The starting design was a 92-residue minibinder aimed at a proteinase inhibitor I42 chagasin domain-containing protein. Nobody measured binding here: every structure and outcome came from computational prediction.

Here is the target: MDGERAVDLAAISTEFVKVTVVAKAGGQQVQLAIPPQFAFLLTDTSPVEDDWLVGEWLAPHGRILIGPNGGVTTLEAGEYRLWIKFLGGSETPVYRTGTITVY

And here is the starting binder: NKVQNLNVPMGVKAKDPKIKKALLKTMEKFMEENEKKFEKLEDLSEKELEKKMQKFADELDKKLEKTVKKLAGKGEPPPFMFILVSTYQKSQ

Co-folded model of the target and the binder:
């Protein structure tokens, strides 16, 4: 079991959850204009409209501040599937990127 | 569970369906060829992950550029954009 790769977040902590993103156009790394959105789901179901939370870009990361005292939201203890989406012209790609353990 | 999914390249000239389809096929082949390397990303520190992701992005960019040049023939190859995503899964 490869549990050391899971992101661990203490429920009482306020920390950034980060996803590494590389976007290139014309041979150059570019910054996406619209902020990324994240969803944290306890089940394997796909996110619905109300699940999406707005994060921010800080290259090379899309990130979102999670936790009490200033986070975008607070998560109870559990195993969450982390989803990310970006707006890209007429397409809105959505990805399940991994698992976050909140303890 | 894969470490990452590759985003579809986006750009004004990539709206040509034939070019877009060919770029997607090139990206899918790249992901298949590098599947074992992508699995090893889970072992990397955050700094190492960023470096390896940049290397994969540079390699993919060259392959996509070749695909676009072949389809453009003697015309100007259209610009394209792509996004490569990987979740950092190690403790900070």
């Amino acid at each position: 079991m490869d549990g050391e790769r899971a992101v661990d977040l203490a429920a009482i902590s306020t920390e950034f959850v980060k996803v590494t993103v590389v976007a290139k156009a014309g041979g150059q790394q570019v910054q996406l204009a619209i902020p990324p959105q994240f969803a944290f789901l306890l089940t394997d179901t796909s996110p619905v409209e109300d699940d999406w939370l707005v994060g921010e870009w800080l290259a090379p990361h899309g990130r979102i501040l999670i936790g009490p005292n200033g986070g975008v939201t607070t998560l109870e203890a559990g195993e969450y599937r982390l989803w990310i989406k970006f707006l890209g012209g007429s397409e809105t790609p959505v990805y399940r990127t991994g698992t976050i353990t909140v303890y | 569970n894969k470490v990452q999914n590759l985003n579809v390249p986006m750009g004004v000239k990539a709206k040509d369906p034939k070019i877009k389809k060919a770029l997607l096929k090139t990206m899918e082949k790249f992901m298949e060829e590098n599947e074992k390397k992508f699995e090893k990303l889970e072992d990397l520190s955050e700094k190492e992950l960023e470096k390896k992701m940049q290397k994969f992005a540079d390699e993919l960019d060259k392959k996509l550029e070749k695909t676009v040049k072949k389809l453009a023939g003697k015309g100007e190859p259209p610009p394209f954009m792509f996004i490569l995503v990987s979740t950092y899964q190690k403790s900070q």

The binder laid its second strand alongside a target strand, with F82, L84 and the following loop residue S86 making backbone hydrogen bonds to target K24, V22 and T20. Its second helix lay over the same region, where E46 and D58 formed salt bridges with target K18 and K24. From the first helix, K20 and E42 paired with target E91 and R5.

## Q89A

Set against the starting design, Q89A was predicted to bind about equally well. This loop glutamine had no consistent partner, and alanine only grazed target V7, F16 and V17. The binder shifted on the target, but the starting design remained the current lead.

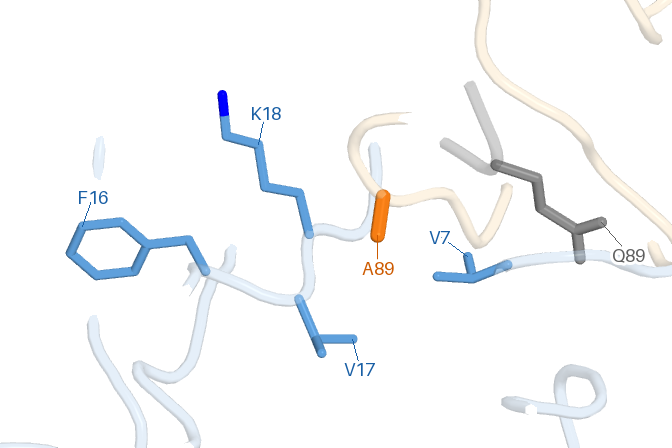
Q89A beside target V7, F16, V17 and K18, with the earlier binder laid onto the new pose, the old side chain gray, the new one orange and target residues blue. Each close-up shows one of several predicted models, with close polar atoms joined by dashes; the text follows the consensus of the predictions, so the two can differ.

## E42D/D58Q

Our model estimated that E42D/D58Q diminished binding. These helix residues had formed salt bridges with target R5 and K24, and the variant could not be placed reliably. Aspartate has a shorter reach than glutamate, and glutamine has no charge, so either substitution might have been responsible.

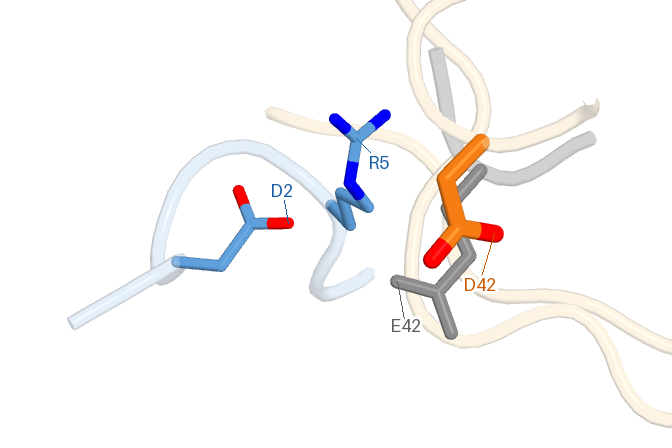
E42D near target D2 and R5, with the variant laid onto the earlier design's pose.

## Y88P

In the Y88P variant, the binder's predicted hold on the target was far stronger. The tyrosine, in the loop after the second strand, had merely brushed target V7 and K18. Proline nestled against target L82, T97, G98 and I100, while binder Q89 gained contacts with target K18 and T20. A compact, rigid ring probably suited this largely nonpolar patch and steadied the loop. This design became the current lead.

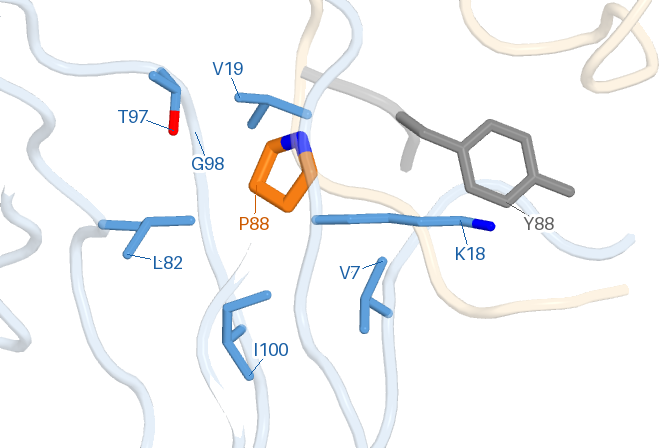
Y88P among target V7, K18, L82, T97, G98 and I100.

## S86L

Compared with the current lead, S86L came out far worse in the prediction. Leucine kept the backbone pairing with target T20 but lost serine's packing there and its additional hydrogen bond to the T20 backbone. Binder Q89 also lost its bond to that backbone. The small hydroxyl side chain may have been fastening this loop in a way leucine could not.

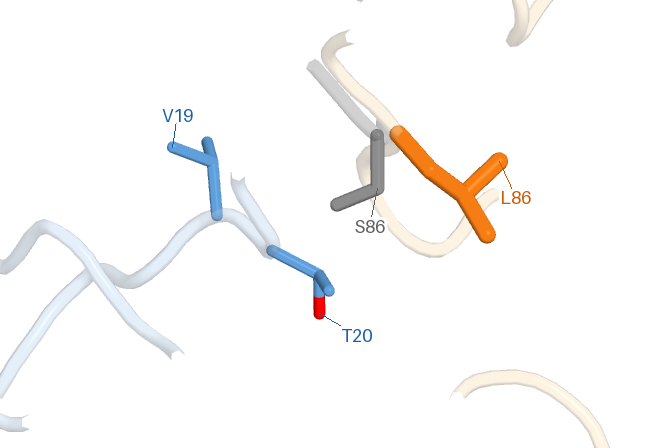
S86L beside target V19 and T20.

## K13F/K90L

The model estimated that K13F/K90L boosted binding. In the binder's first strand, position 13 exchanged a hydrogen bond to the backbone of target G88 for packing against target E91 and P93. In the last loop, position 90 gave up polar links to target D8 and E15 and settled against target V7 and V17. Both substitutions plausibly buried more nonpolar surface, though their contributions could not be separated. Both joined Y88P in the current lead.

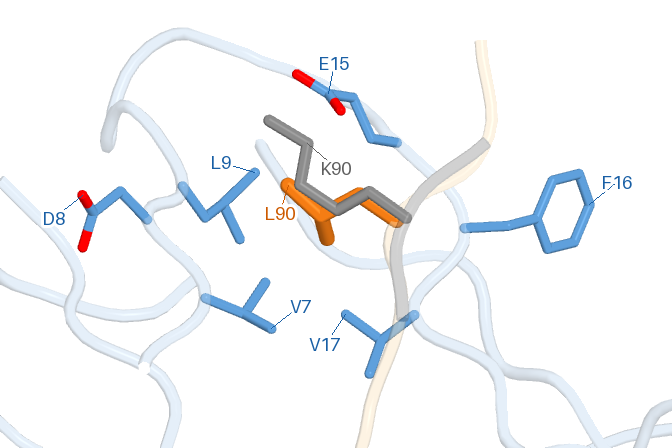
K90L near target V7, D8, E15 and V17.

## D58Q/M81D

With D58Q/M81D, the binder's modelled grip was far weaker. Helix residue D58 had paired with target K24, and strand residue M81 had rested on target A25; afterward, no dependable arrangement emerged. Losing the salt bridge or putting a charge at a nonpolar contact could each have hurt. Since D58Q again had company, its own cost stayed uncertain.

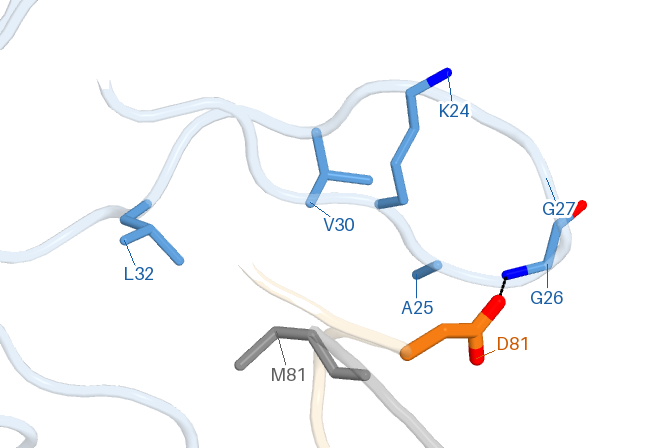
M81D near target K24, A25, V30 and L32.

## E46Y

Against the current lead, E46Y was computed to be worse. This glutamate on the second helix had made a salt bridge with target K18 and a hydrogen bond with target H61. Tyrosine gave those up and leaned on target R5 instead, which suggests that aromatic packing was a poor exchange for a well-placed negative charge.

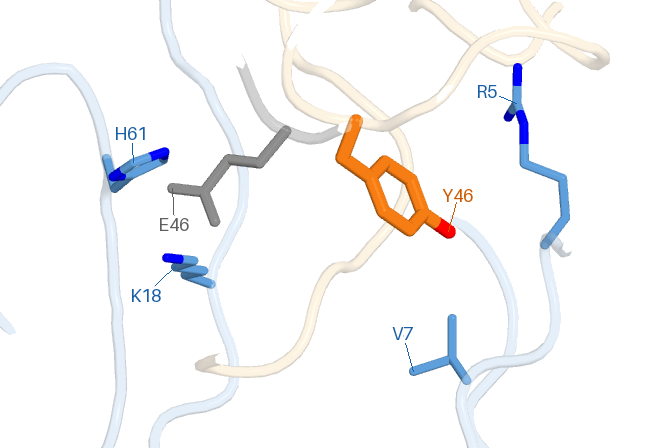
E46Y with target R5, V7, K18 and H61.

## T87P

By our model's estimate, T87P strengthened binding. The contacts offered little explanation, since threonine and proline alike only skimmed target K18, V19 and T97. Proline restricts the backbone, so placing it beside binder P88 may have helped hold the loop in its bound shape. The substitution was carried forward into the current lead.

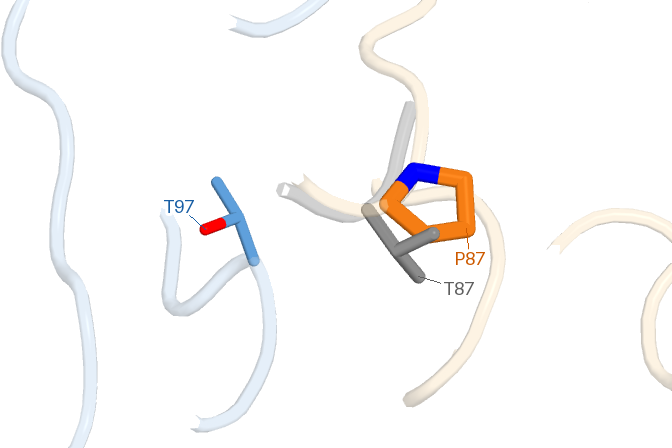
T87P beside target T97.

## E50M

In the E50M variant, the predicted hold was weaker. On the second helix, methionine preserved the packing against target P60 but lost the hydrogen bond to target H61. The site appeared to value glutamate's polar tip as well as its length.

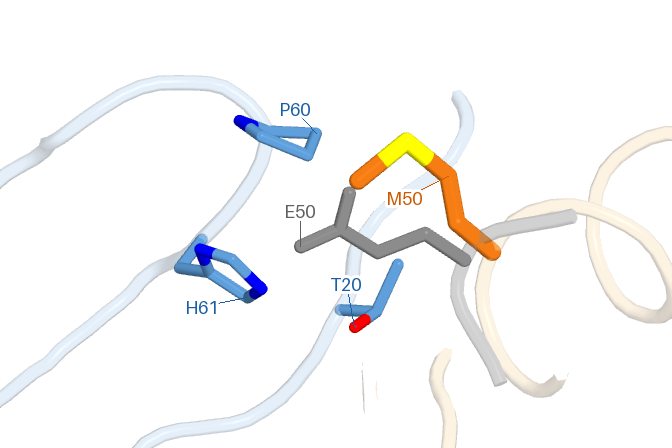
E50M near target T20, P60 and H61.

## S86N/L90Q

For S86N/L90Q, the prediction was far worse than for the current lead. Asparagine, like leucine before it, retained only the backbone pairing with target T20. Farther along the loop, glutamine replaced L90's packing against target V7, L9 and V17 with hydrogen bonds to target D8 and E15. Those new bonds apparently did not cover the losses, although the cost could not be assigned to either substitution alone.

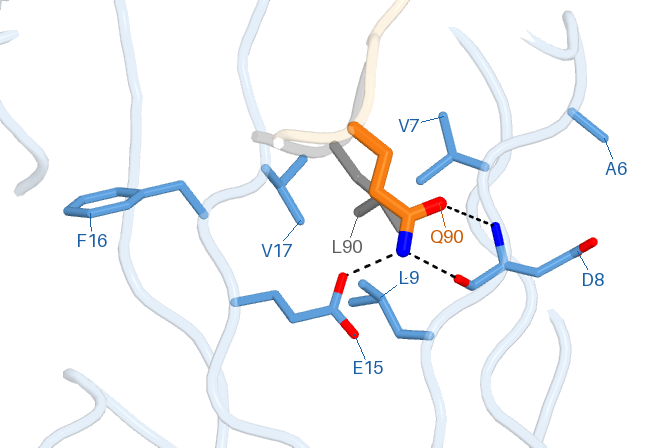
L90Q among target V7, D8, L9, E15 and V17.

## F82S

Our model estimated that F82S left binding about the same. Serine kept the second strand's backbone hydrogen bond to target K24, while the ring's packing disappeared, as did binder D61's salt bridge to that lysine. The backbone seemed to do the important work at this position. The current lead kept its phenylalanine.

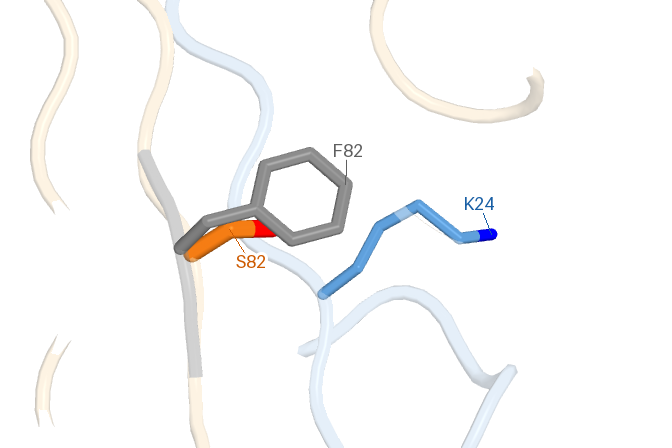
F82S beside target K24.

## D61L

With D61L, the binder was expected to hold the target less tightly. This aspartate on the second helix had lain against target K24 and paired with its charge, whereas leucine touched target G27. The salt bridge had vanished in F82S without evident cost, so the trouble here may have been leaving the lysine altogether.

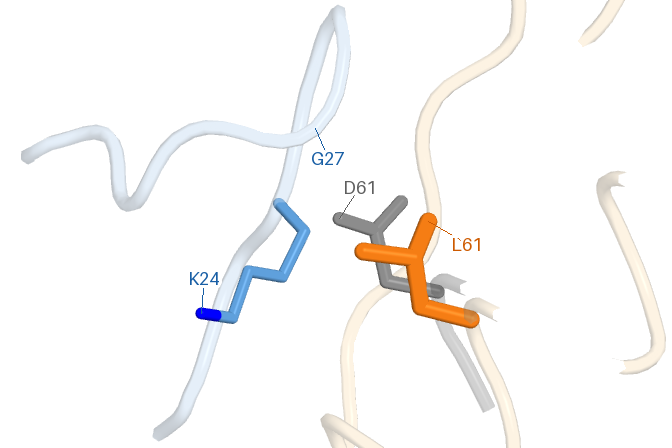
D61L with target K24 and G27.

## G11K/Q54E

Relative to the current lead, G11K/Q54E was predicted to bind far worse. In the first strand, lysine reached target E91 and P93, but glycine's backbone hydrogen bond to target Y95 was gone. On the second helix, position 54 lost its hydrogen bond to target Q29 and scarcely met target V22. A side chain at position 11 may have pushed the strand out of place, though this pair could not establish that.

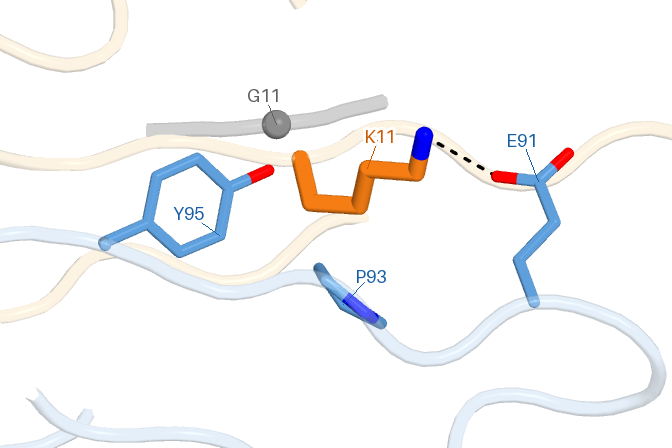
G11K near target E91, P93 and Y95.

## E50L

The model indicated that E50L reduced binding. Leucine behaved as methionine had, staying against target P60 with no hydrogen bond to target H61. That agreement between differently shaped nonpolar side chains strengthened the case for a polar group at this helix position.

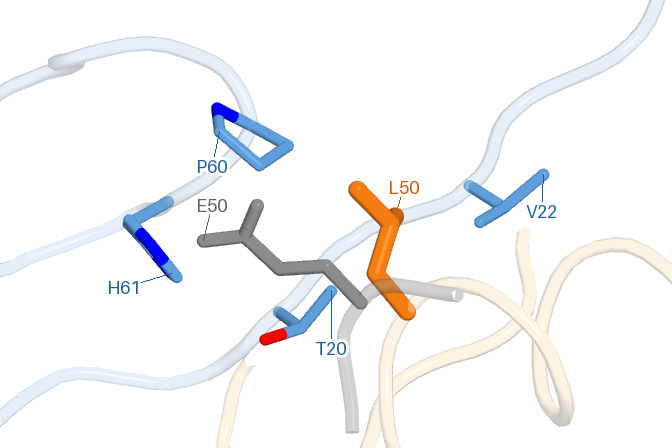
E50L near target T20, V22, P60 and H61.

## G11D/F13S

In the G11D/F13S variant, the computed hold was weaker. Aspartate still touched and hydrogen bonded to target Y95, but no longer through the binder's backbone. Serine lost phenylalanine's packing against target E91 and P93 and found no lasting replacement. Either change could have loosened the first strand.

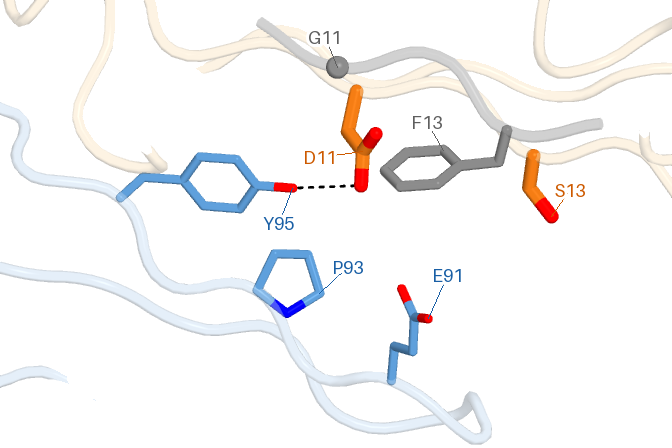
G11D/F13S beside target E91, P93 and Y95.

## M10L/G11F

Next to the current lead, M10L/G11F fared worse in the prediction. Leucine made fuller contact with target Y95 than methionine had, and phenylalanine reached target P93, yet the backbone bond from position 11 to target Y95 was again missing. Every replacement of this glycine shared that loss, making it a plausible cause, although none was tested alone.

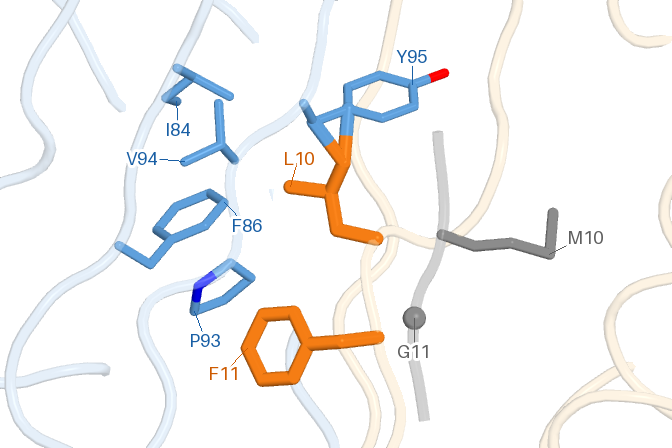
M10L/G11F among target I84, F86, P93, V94 and Y95.

## L49F

Our model estimated that L49F sharply diminished binding. Both side chains made only glancing contact with target T20, so direct contacts did not explain the drop. Nearby, binder E46 lost its packing against target K18 and H61, though it gained a hydrogen bond to the histidine. Perhaps the larger ring disturbed the seating of the second helix.

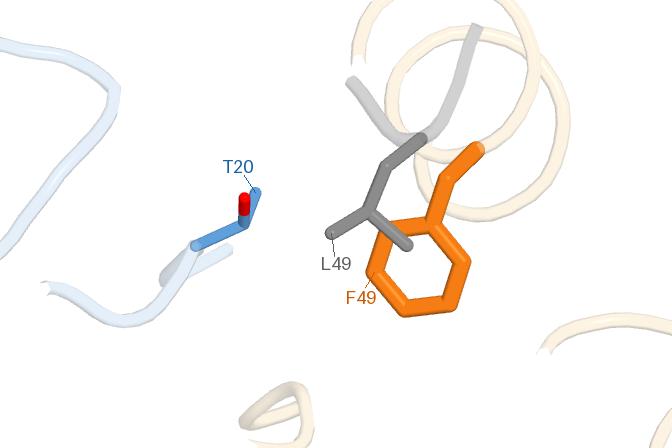
L49F beside target T20.

## Q54K

With Q54K, the predicted hold was essentially unchanged, and the current lead stood. Lysine lost the helix's hydrogen bond to target Q29 and only brushed target V22, so that bond seemed dispensable. This pointed toward G11K in the earlier pair, although a negative charge at position 54 could have carried its own cost.

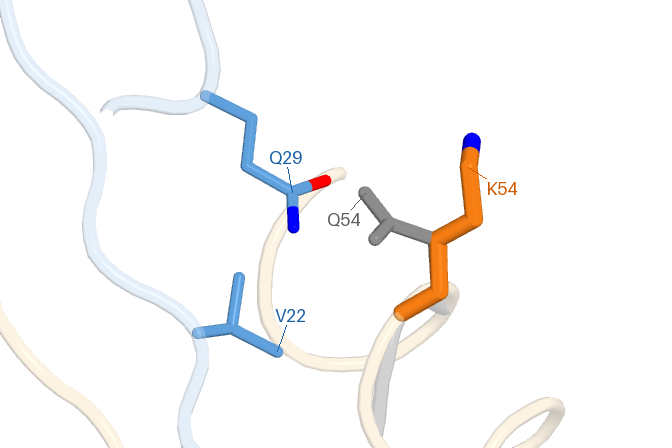
Q54K near target V22 and Q29.

## The overall picture

The best design was K13F/T87P/Y88P/K90L, predicted to bind far better than the start and modelled with a confident interface.

Here is its sequence: NKVQNLNVPMGVFAKDPKIKKALLKTMEKFMEENEKKFEKLEDLSEKELEKKMQKFADELDKKLEKTVKKLAGKGEPPPFMFILVSPPQLSQ

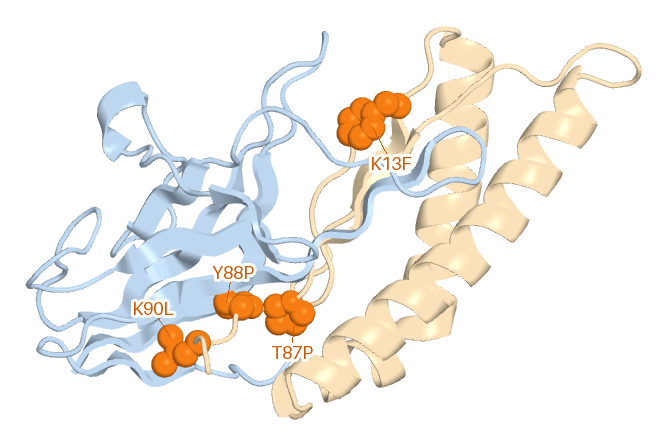
The final complex, with the target pale blue, the binder pale orange and the side chains that differ from the start as orange spheres.

So what did this target want from a binder? The predictions favored backbone pairing along its exposed strand, from target K24 through V22 and T20 and onward to K18 and F16. In the binder's last loop, they favored a small hydrogen-bonding serine at 86, prolines at 87 and 88, and a compact nonpolar fit for P88 against target L82 and I100. Hydrophobic residues at 13 and 90 were favored as a pair, facing target P93 and the patch of V7, L9 and V17, respectively.

On the second helix, the predictions preferred acidic side chains: E46 and E50 toward target K18 and H61, and D61, probably with D58, toward target K24. Glycine looked safest at binder position 11, where the backbone met target Y95, while position 82 tolerated serine and position 54 lysine. The changes they disfavored were added bulk at 49, 86 and probably 11, and nonpolar or aromatic replacements for the helix's acidic contacts.